The target is the competence/damage-inducible protein CinA-like protein from Corynebacterium.

Target sequence: MFSVSSQANVVVSTMTRLGHTLSACESLTAGLFCATIAGIPGASAVLTGGLVTYATPLKAVIGGVPDDVLAINGPVSKATVLHMAAHVKKTCLSDWGISLSGVAGPDMQDGHPVGEVWIGLARPDNSVSAHLAGDLLTEAPQSDHRLLIGDRATIRQTAVSAALGLLISELSAYS

Starting binder: QKALNPDGTIMTPERREEEKRTWEEILKEFEEEEEEGEGGKESPRQRRIRRAERRLARRLLEDLN

Co-folded model of the target and the binder:
């Protein structure tokens, strides 16, 4: 709780000073990222909006993932979150776009293990990158298993924390 | 220049001190996470993120002085 709230405070305060805005396209977190940002006083200067693409088809219908990309790569993939992040930035008219898609459990999804969470990032210069949330949180790189640990609630909250940490790292370069 | 409220007005001295305490607590939290990470097996990416968290929190606190 404190870590996520403190991270969100840094994001809101820093983006306010920069005059930057943020949007999010969320699957497994289902609005938790946006709600975390919105809970910070002054968030209205930063958060422009977001999309919740919880069901797989909505990643194409409203999430901006091309049909063939979604068919080939599935809802939990690098390619999918790259498209989600770029699209939400454009649609919500923000400087930054963040996307989250992954497996909160308790069951695997389409062959992806519980705790596999992809985070996409679209930057003000329109460059995009994708990251496994587990890579942001593990002590050493492990090519085989980069999974978030815990129950559904913990995995969803940890995914939000990983996305906020990624944003903070990126924002540090602007200051 | 002077510490500003979100609406661009100048903070009162009382509000400024309240904000300082808030950011001091945030920075302390990030510093405690650093100590845990140094004792644990934190990845290079995690280390960069923790450093960025502390750097920005310190900057935001310094802007209130």
């Amino acid at each position: 709780m404190f870590s996520v709230s403190s991270q969100a405070n840094v994001v809101v305060s820093t983006m306010t000073r920069l005059g930057h805005t943020l949007s999010a396209c969320e699957s497994l977190t289902a609005g938790l990222f946006c709600a975390t940002i919105a809970g910070i006083p002054g968030a209205s200067a930063v958060l422009t909006g977001g999309l919740v693409t919880y069901a797989t088809p909505l990643k194409a219908v409203i999430g901006g993932v091309p049909d063939d990309v979604l068919a080939i790569n599935g809802p939990v993939s690098k390619a999918t979150v790259l498209h989600m992040a770029a699209h939400v930035k454009k649609t919500c008219l923000s400087d930054w776009g963040i996307s989250l898609s992954g497996v909160a459990g308790p069951d695997m999804q389409d062959g992806h293990p519980v705790g596999e969470v992809w985070i996409g990032l679209a930057r003000p210069d329109n460059s995009v990158s994708a990251h496994l949330a587990g890579d942001l949180l593990t002590e050493a790189p492990q090519s085989d298993h980069r999974l978030l640990i815990g129950d559904r609630a913990t995995i969803r909250q940890t995914a939000v924390s990983a996305a906020l940490g990624l944003l903070i790292s990126e924002l540090s370069a602007y200051s | 220049q002077k510490a500003l409220n979100p609406d661009g007005t100048i903070m009162t001295p009382e509000r400024r001190e309240e904000e300082k305490r808030t950011w001091e607590e945030i920075l302390k939290e990030f510093e405690e996470e650093e100590e845990e990470g140094e004792g644990g097996k934190e990845s290079p990416r995690q280390r960069r993120i923790r450093r960025a968290e502390r750097r920005l929190a310190r900057r935001l606190l310094e802007d209130l002085n």

Every structure and binding outcome here is computed, and none has been measured.

What does G40I+Q46R do to the starting binder? Its Gly40 grazes the target's Glu139, while Gln46 rests on target Leu136 and Leu137 and hydrogen-bonds to the latter's backbone.

Prediction: Computed binding holds about level, so the starting design stays. Ile40 finds no lasting partner, and Arg46 keeps the packing without the hydrogen bond.

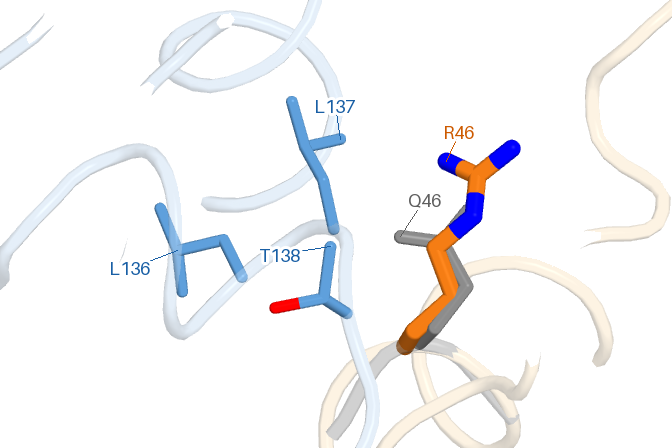
Q46R near target Leu136, Leu137 and Thr138, with the old side chain gray, the new one orange and target residues blue. Each close-up shows one of several predicted models, with close polar atoms joined by dashes; only those that persist from model to model count as bonds in the text.

How about E42K+P44M+L56W+L60N? Binder Glu42 makes a backbone hydrogen bond to target Glu139, and Pro44 has no steady contact. On the second helix, Leu56 meets target Val10, Leu171 and Ser172, and Leu60 meets Ser13 and Arg17.

Prediction: The candidate underperforms in silico. Asn60 hydrogen-bonds to both old partners, but Lys42 loses its bond and Trp56 gives up Leu171 while reaching Thr14 and Ser175. Tryptophan may be too bulky here.

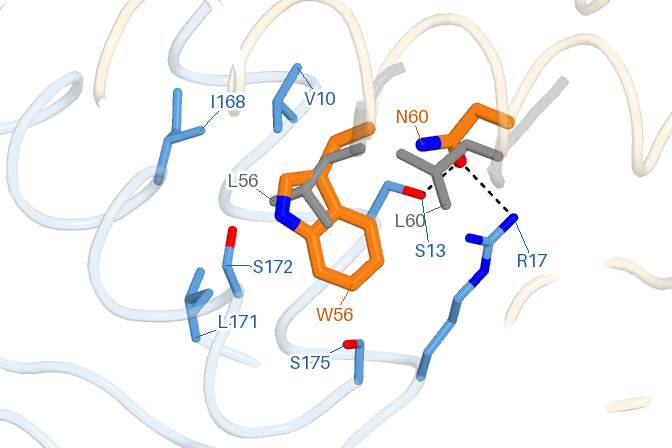
L56W and L60N with target Val10, Ser13, Arg17 and Leu171.

What happens with E29S+K41R? In the binder's first helix, Glu29 touches target Phe2 and hydrogen-bonds to Ser3 and Ser6. Loop residue Lys41 makes backbone hydrogen bonds to target Glu139.

Prediction: Computed binding goes down. Both sets of bonds disappear, and serine is probably too short to stand in for glutamate.

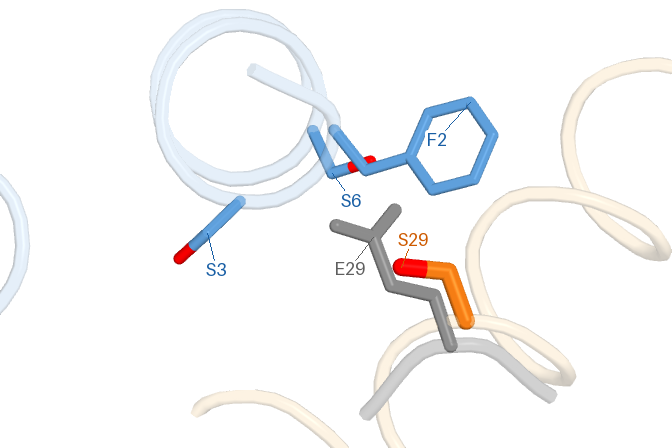
E29S with target Phe2, Ser3 and Ser6.

Where does T22K+W23F+Q46R lead? Binder Thr22 has no regular partner, Trp23 lies on target Asn9, Val10 and Ser13, and Gln46 holds target Leu136 and Leu137.

Prediction: The modelled interface improves, making this the best design so far, with all three mutations kept. Lys22 hydrogen-bonds to Asn9, Phe23 preserves the aromatic packing, and Arg46 bonds to the Leu137 backbone and touches Thr138. Lysine's reach plausibly helps, though no mutation is isolated.

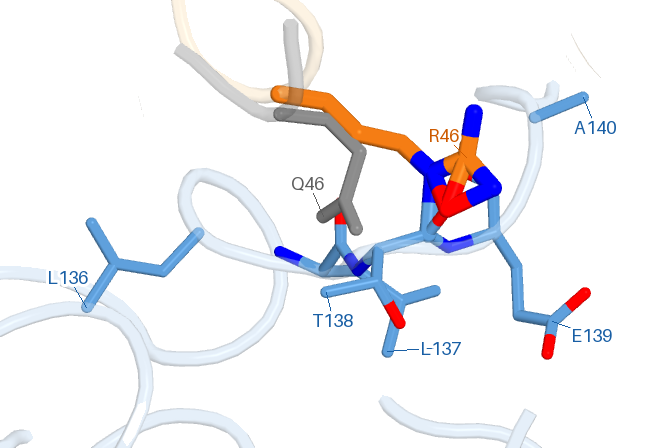
Q46R beside target Leu136 through Ala140.

How does K22E+R50N+A52N compare? Binder Lys22 bonds to target Asn9, Arg50 has no settled contact, and Ala52 sits against target Ile168 and Ser169.

Prediction: It scores far below the best design so far, with no reliable binding arrangement. Glutamate cannot donate lysine's hydrogen bond, and asparagine may crowd alanine's spot.

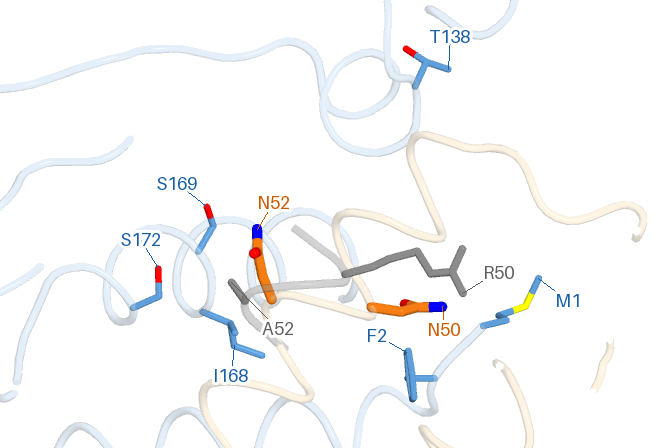
A52N and R50N near target Phe2, Thr138, Ile168 and Ser169.

What about E42Y+R50T+E53L? Binder Glu42 and Arg50 currently lack steady partners, while Glu53 hydrogen-bonds to target Gln7 and leans on Ile168.

Prediction: Computed binding goes down sharply. Tyr42 gains target Glu139 and Leu53 touches Phe2 and Ile168, but the Gln7 bond vanishes and binder Phe23 leaves target Asn9 and Val10. Extra nonpolar contact seems not to repay those losses.

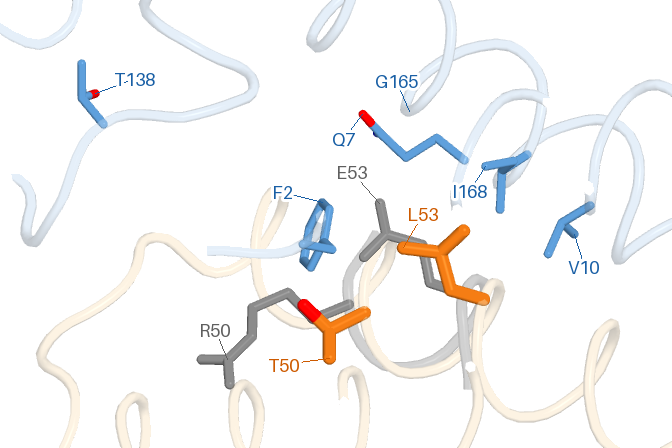
E53L and R50T near target Phe2, Gln7 and Ile168.

What comes of K22Q+E29R+F30Y+D63I? Binder Lys22 and Glu29 hydrogen-bond to target Asn9 and Ser6 respectively. Phe30 covers target Ser6, Gln7 and Val10, and Asp63 forms a salt bridge with target Arg17.

Prediction: The modelled interface deteriorates badly, leaving no dependable placement. Isoleucine cannot make the salt bridge, and tyrosine's hydroxyl may fit poorly, but the cause is unresolved.

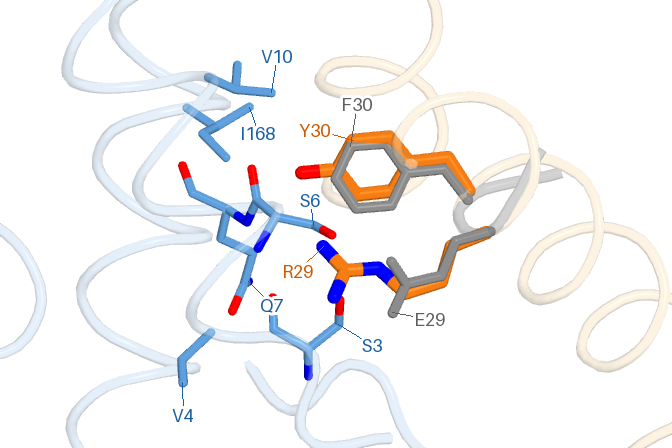
F30Y and E29R laid onto the earlier design's pose, near target Ser6, Gln7 and Val10.

How does F23V+E42F+R45Y+E53D fare? Binder Phe23 covers target Asn9, Val10 and Ser13, and Glu42 is free. Arg45 rests on target Leu136, and Glu53 bonds to target Gln7.

Prediction: This candidate underperforms heavily in silico, and its position is uncertain. Valine and aspartate both shorten contacting side chains, perhaps leaving their partners out of reach.

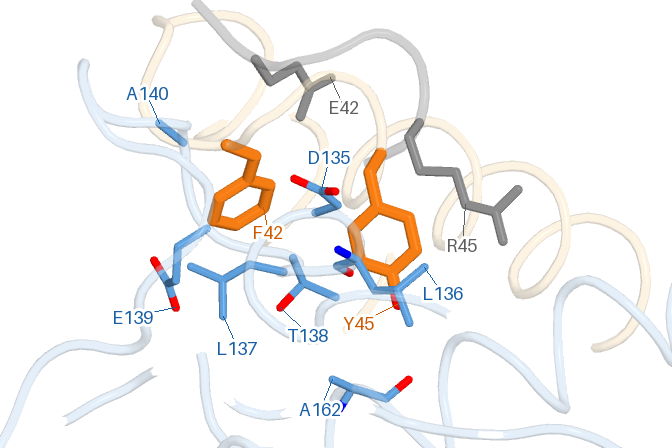
R45Y and E42F laid onto the earlier design's pose, near target Asp135 through Ala140.

What follows from F30A+E33D+A52V+D63E? Binder Phe30 packs against target Ser6, Gln7 and Val10, and Glu33 brushes Met1. Ala52 faces target Ile168 and Ser169, while Asp63 pairs with Arg17.

Prediction: Computed binding goes down steeply, and no convincing complex forms. Removing the Phe30 ring could leave a gap, while valine may be too wide at 52.

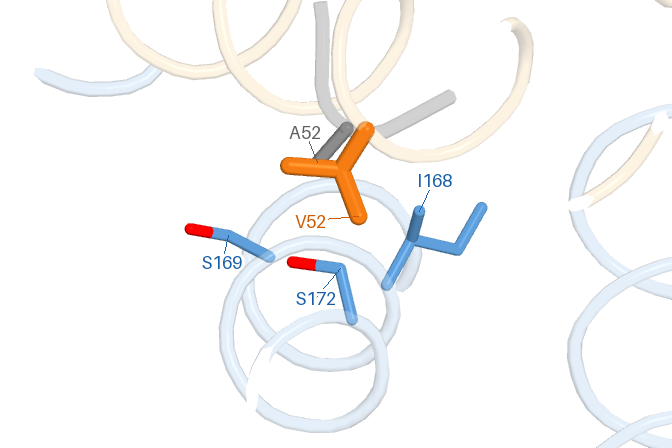
A52V laid onto the earlier design's pose, with target Ile168, Ser169 and Ser172.

What is the effect of E29W+R46M? Binder Glu29 hydrogen-bonds to target Ser6, and Arg46 to the backbone of target Leu137.

Prediction: The pair scores below the best design so far. Trp29 settles on target Phe2 and Ser3, and Met46 packs against Leu136 and Leu137, with a backbone bond to Leu136. Both original bonds are gone, suggesting that polar groups are useful here.

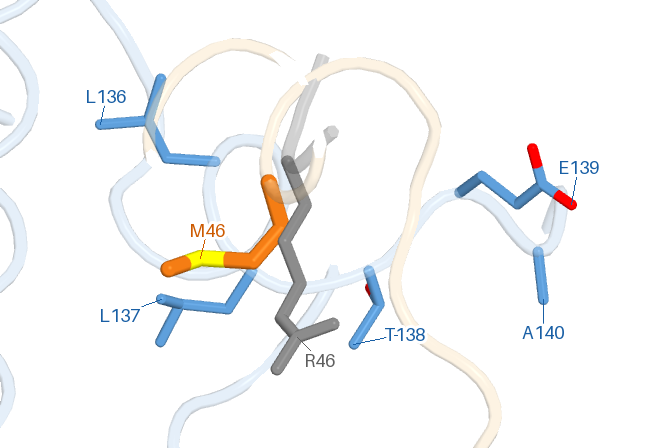
R46M beside target Leu136, Leu137 and Thr138.

How does the binder respond to K22E+E42M+E53P? Its Lys22 bonds to target Asn9, Glu42 is unengaged, and Glu53 contacts target Gln7 and Ile168.

Prediction: The modelled interface deteriorates so much that no trustworthy placement remains. Proline may disrupt the second helix, on top of the charge reversal at 22.

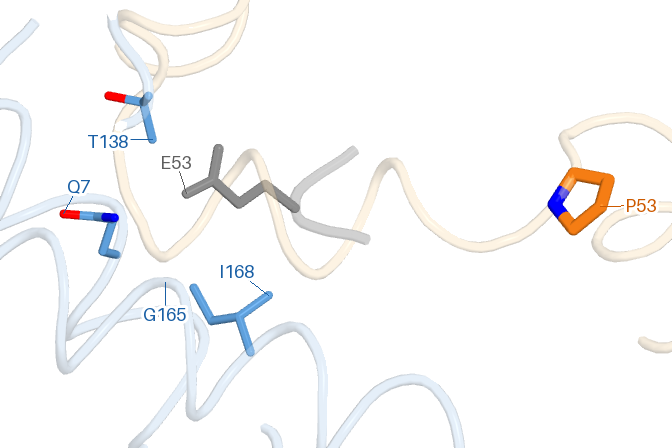
E53P laid onto the earlier design's pose, near target Gln7 and Ile168.

And K22E+E42K+I49T? Binder Lys22 engages target Asn9, Glu42 has no fixed partner, and Ile49 nestles against target Leu136 and Gly165.

Prediction: Computed binding goes down a long way, with no credible docked structure. Smaller, more polar threonine probably covers Leu136 less well, although Glu22 may share responsibility.

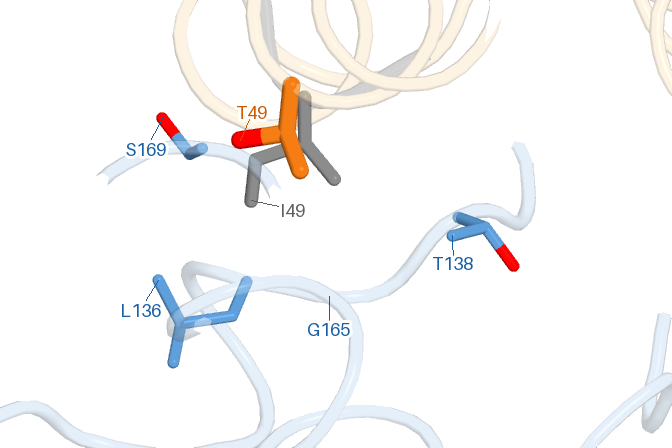
I49T laid onto the earlier design's pose, near target Leu136 and Gly165.

What does F23I+S43A+L64E bring? Binder Phe23 lies across target Asn9, Val10 and Ser13, Ser43 skims target Asp135 and Pro141, and Leu64 makes no steady contact.

Prediction: It underperforms by a wide margin in silico and cannot be placed with confidence. Only Phe23 had substantial contacts, hinting that a branched side chain cannot replace its flat ring.

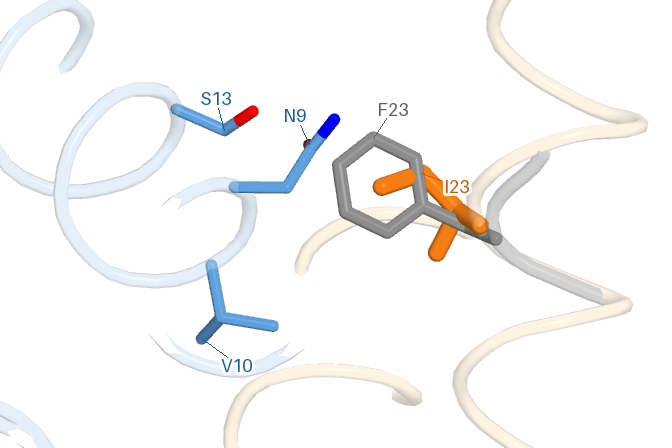
F23I with target Asn9, Val10 and Ser13.

Where does I26K+F30W+R46L+L56I land? Binder Ile26 touches target Ser6 and Asn9, Phe30 touches Ser6, Gln7 and Val10, and Arg46 bonds to Leu137. Binder Leu56 sits among target Val10, Thr14, Ile168, Leu171 and Ser172.

Prediction: It scores well below the best design so far, without a clear binding mode. Every mutation reshapes a contact, so none can be singled out.

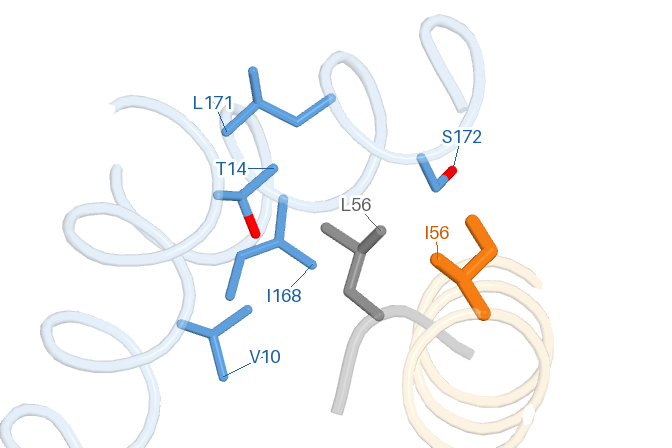
L56I laid onto the earlier design's pose, among target Val10, Thr14, Ile168, Leu171 and Ser172.

What changes with K22E+R45I? Binder Lys22 hydrogen-bonds to target Asn9, and Arg45 packs against target Leu136.

Prediction: Computed binding goes down. Ile45 retains Leu136, but Glu22 only grazes Asn9, and binder Phe23 loses target Val10. That points toward position 22.

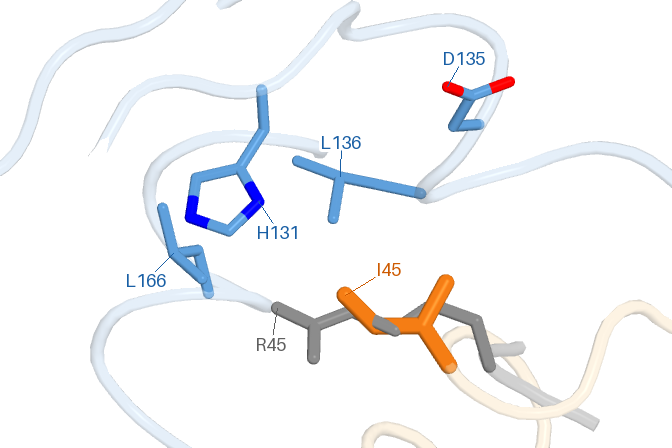
R45I near target His131, Asp135, Leu136 and Leu166.

How does R45I+E53K turn out? Binder Arg45 rests on target Leu136, while Glu53 bonds to target Gln7 and touches Ile168.

Prediction: This candidate outperforms in silico, and both mutations enter the best design so far. Ile45 gives Leu136 a nonpolar neighbor. Lys53 packs on Gln7 and Ile168 and hydrogen-bonds to target Thr138, as binder Glu33 now does too. Lysine's length may help it span this site.

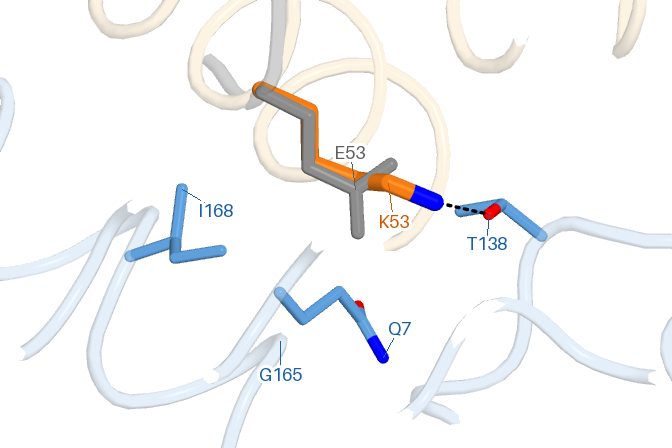
E53K with target Gln7, Thr138, Gly165 and Ile168.

What about E34A+G40I+R47K+L60I? Binder Glu34, Gly40 and Arg47 have no stable contacts, and Leu60 now lies on target Val10 and Ser13.

Prediction: Computed binding goes up, and all four mutations are carried forward. Ile40 reaches target Pro141, Ile60 keeps the same partners, and Ala34 and Lys47 stay unengaged. Binder Glu29 also no longer sits near the like-charged target Glu139. The new packing may help, though G40I brought no gain in its earlier pairing.

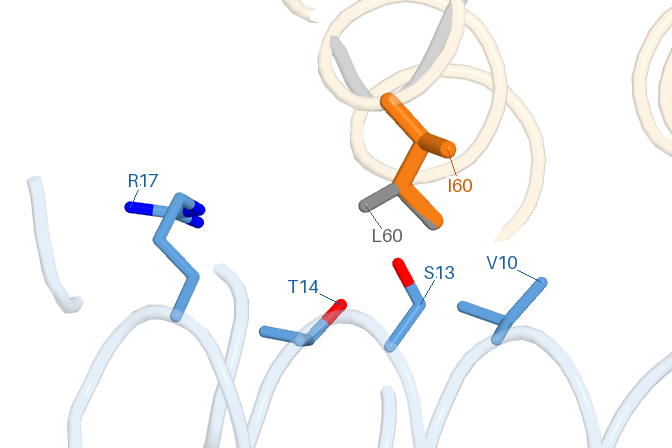
L60I with target Val10, Ser13, Thr14 and Arg17.

What does I40L+I49T+R55L+L56A do? Binder Ile40 touches target Pro141, and Ile49 touches Leu136, Thr138 and Gly165. Arg55 bonds to the backbone of target Ser172, and Leu56 fills the site around Val10, Ile168 and Leu171.

Prediction: The modelled interface deteriorates. Leu40 and Leu55 disengage, Thr49 trades Leu136 for Ser169, and Ala56 hardly reaches the target. Lost nonpolar packing is a likely cause.

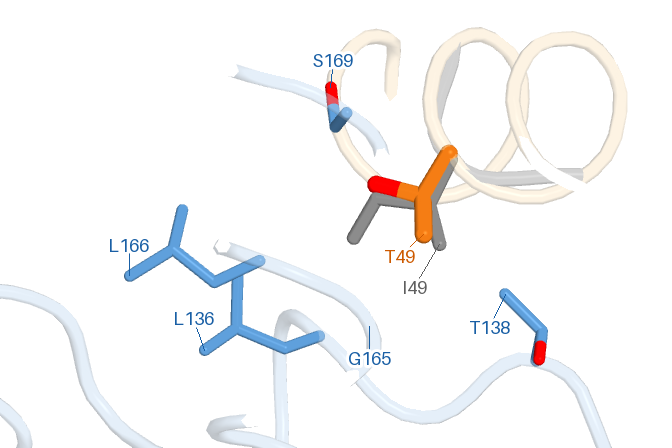
I49T near target Leu136, Thr138, Gly165 and Ser169.

The best design overall carries T22K+W23F+E34A+G40I+R45I+Q46R+R47K+E53K+L60I. Its predicted binding is far above that of the start, and its interface is modelled with confidence.

Final binder: QKALNPDGTIMTPERREEEKRKFEEILKEFEEEAEEGEGIKESPIRKRIRRAKRRLARRILEDLN

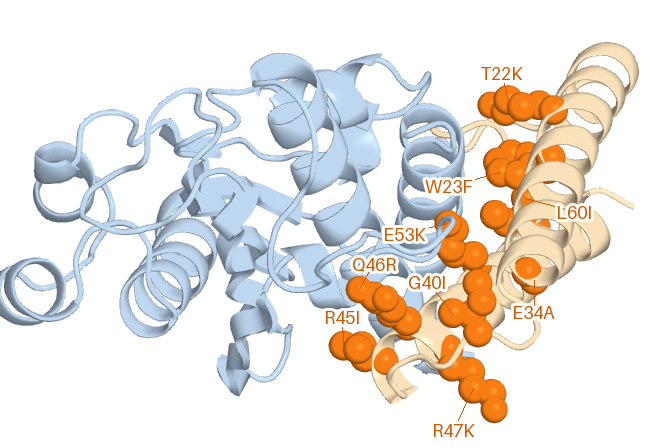
The final complex, with the target pale blue, the binder pale orange and side chains that differ from the start as orange spheres.

For this target, the predictions favor two binder helices with closely fitted nonpolar side chains. On the first, Phe23, Ile26 and Phe30 cover the target stretch from Ser6 to Val10. On the second, Ile45 and Ile49 meet target Leu136, small Ala52 fits against Ile168, Leu56 sits between Val10 and Leu171, and Ile60 lies on Val10 and Ser13. Loop residue Ile40 adds contact with target Pro141.

Around that core, the models favor polar side chains that reach specific partners. Binder Lys22 bonds to target Asn9, Glu29 to Ser6, and Lys53 to Gln7 and Thr138. Binder Arg46 and Arg55 hold target backbone at Leu137 and Ser172, and Asp63 pairs with target Arg17.

The predictions argue against glutamate at binder position 22, losing the ring at 23, replacing Glu29, Phe30 or Leu56, threonine at 49, larger residues at 52, and leucine, aspartate or proline at 53. Because the mutations always came in groups, each of these preferences remains an inference.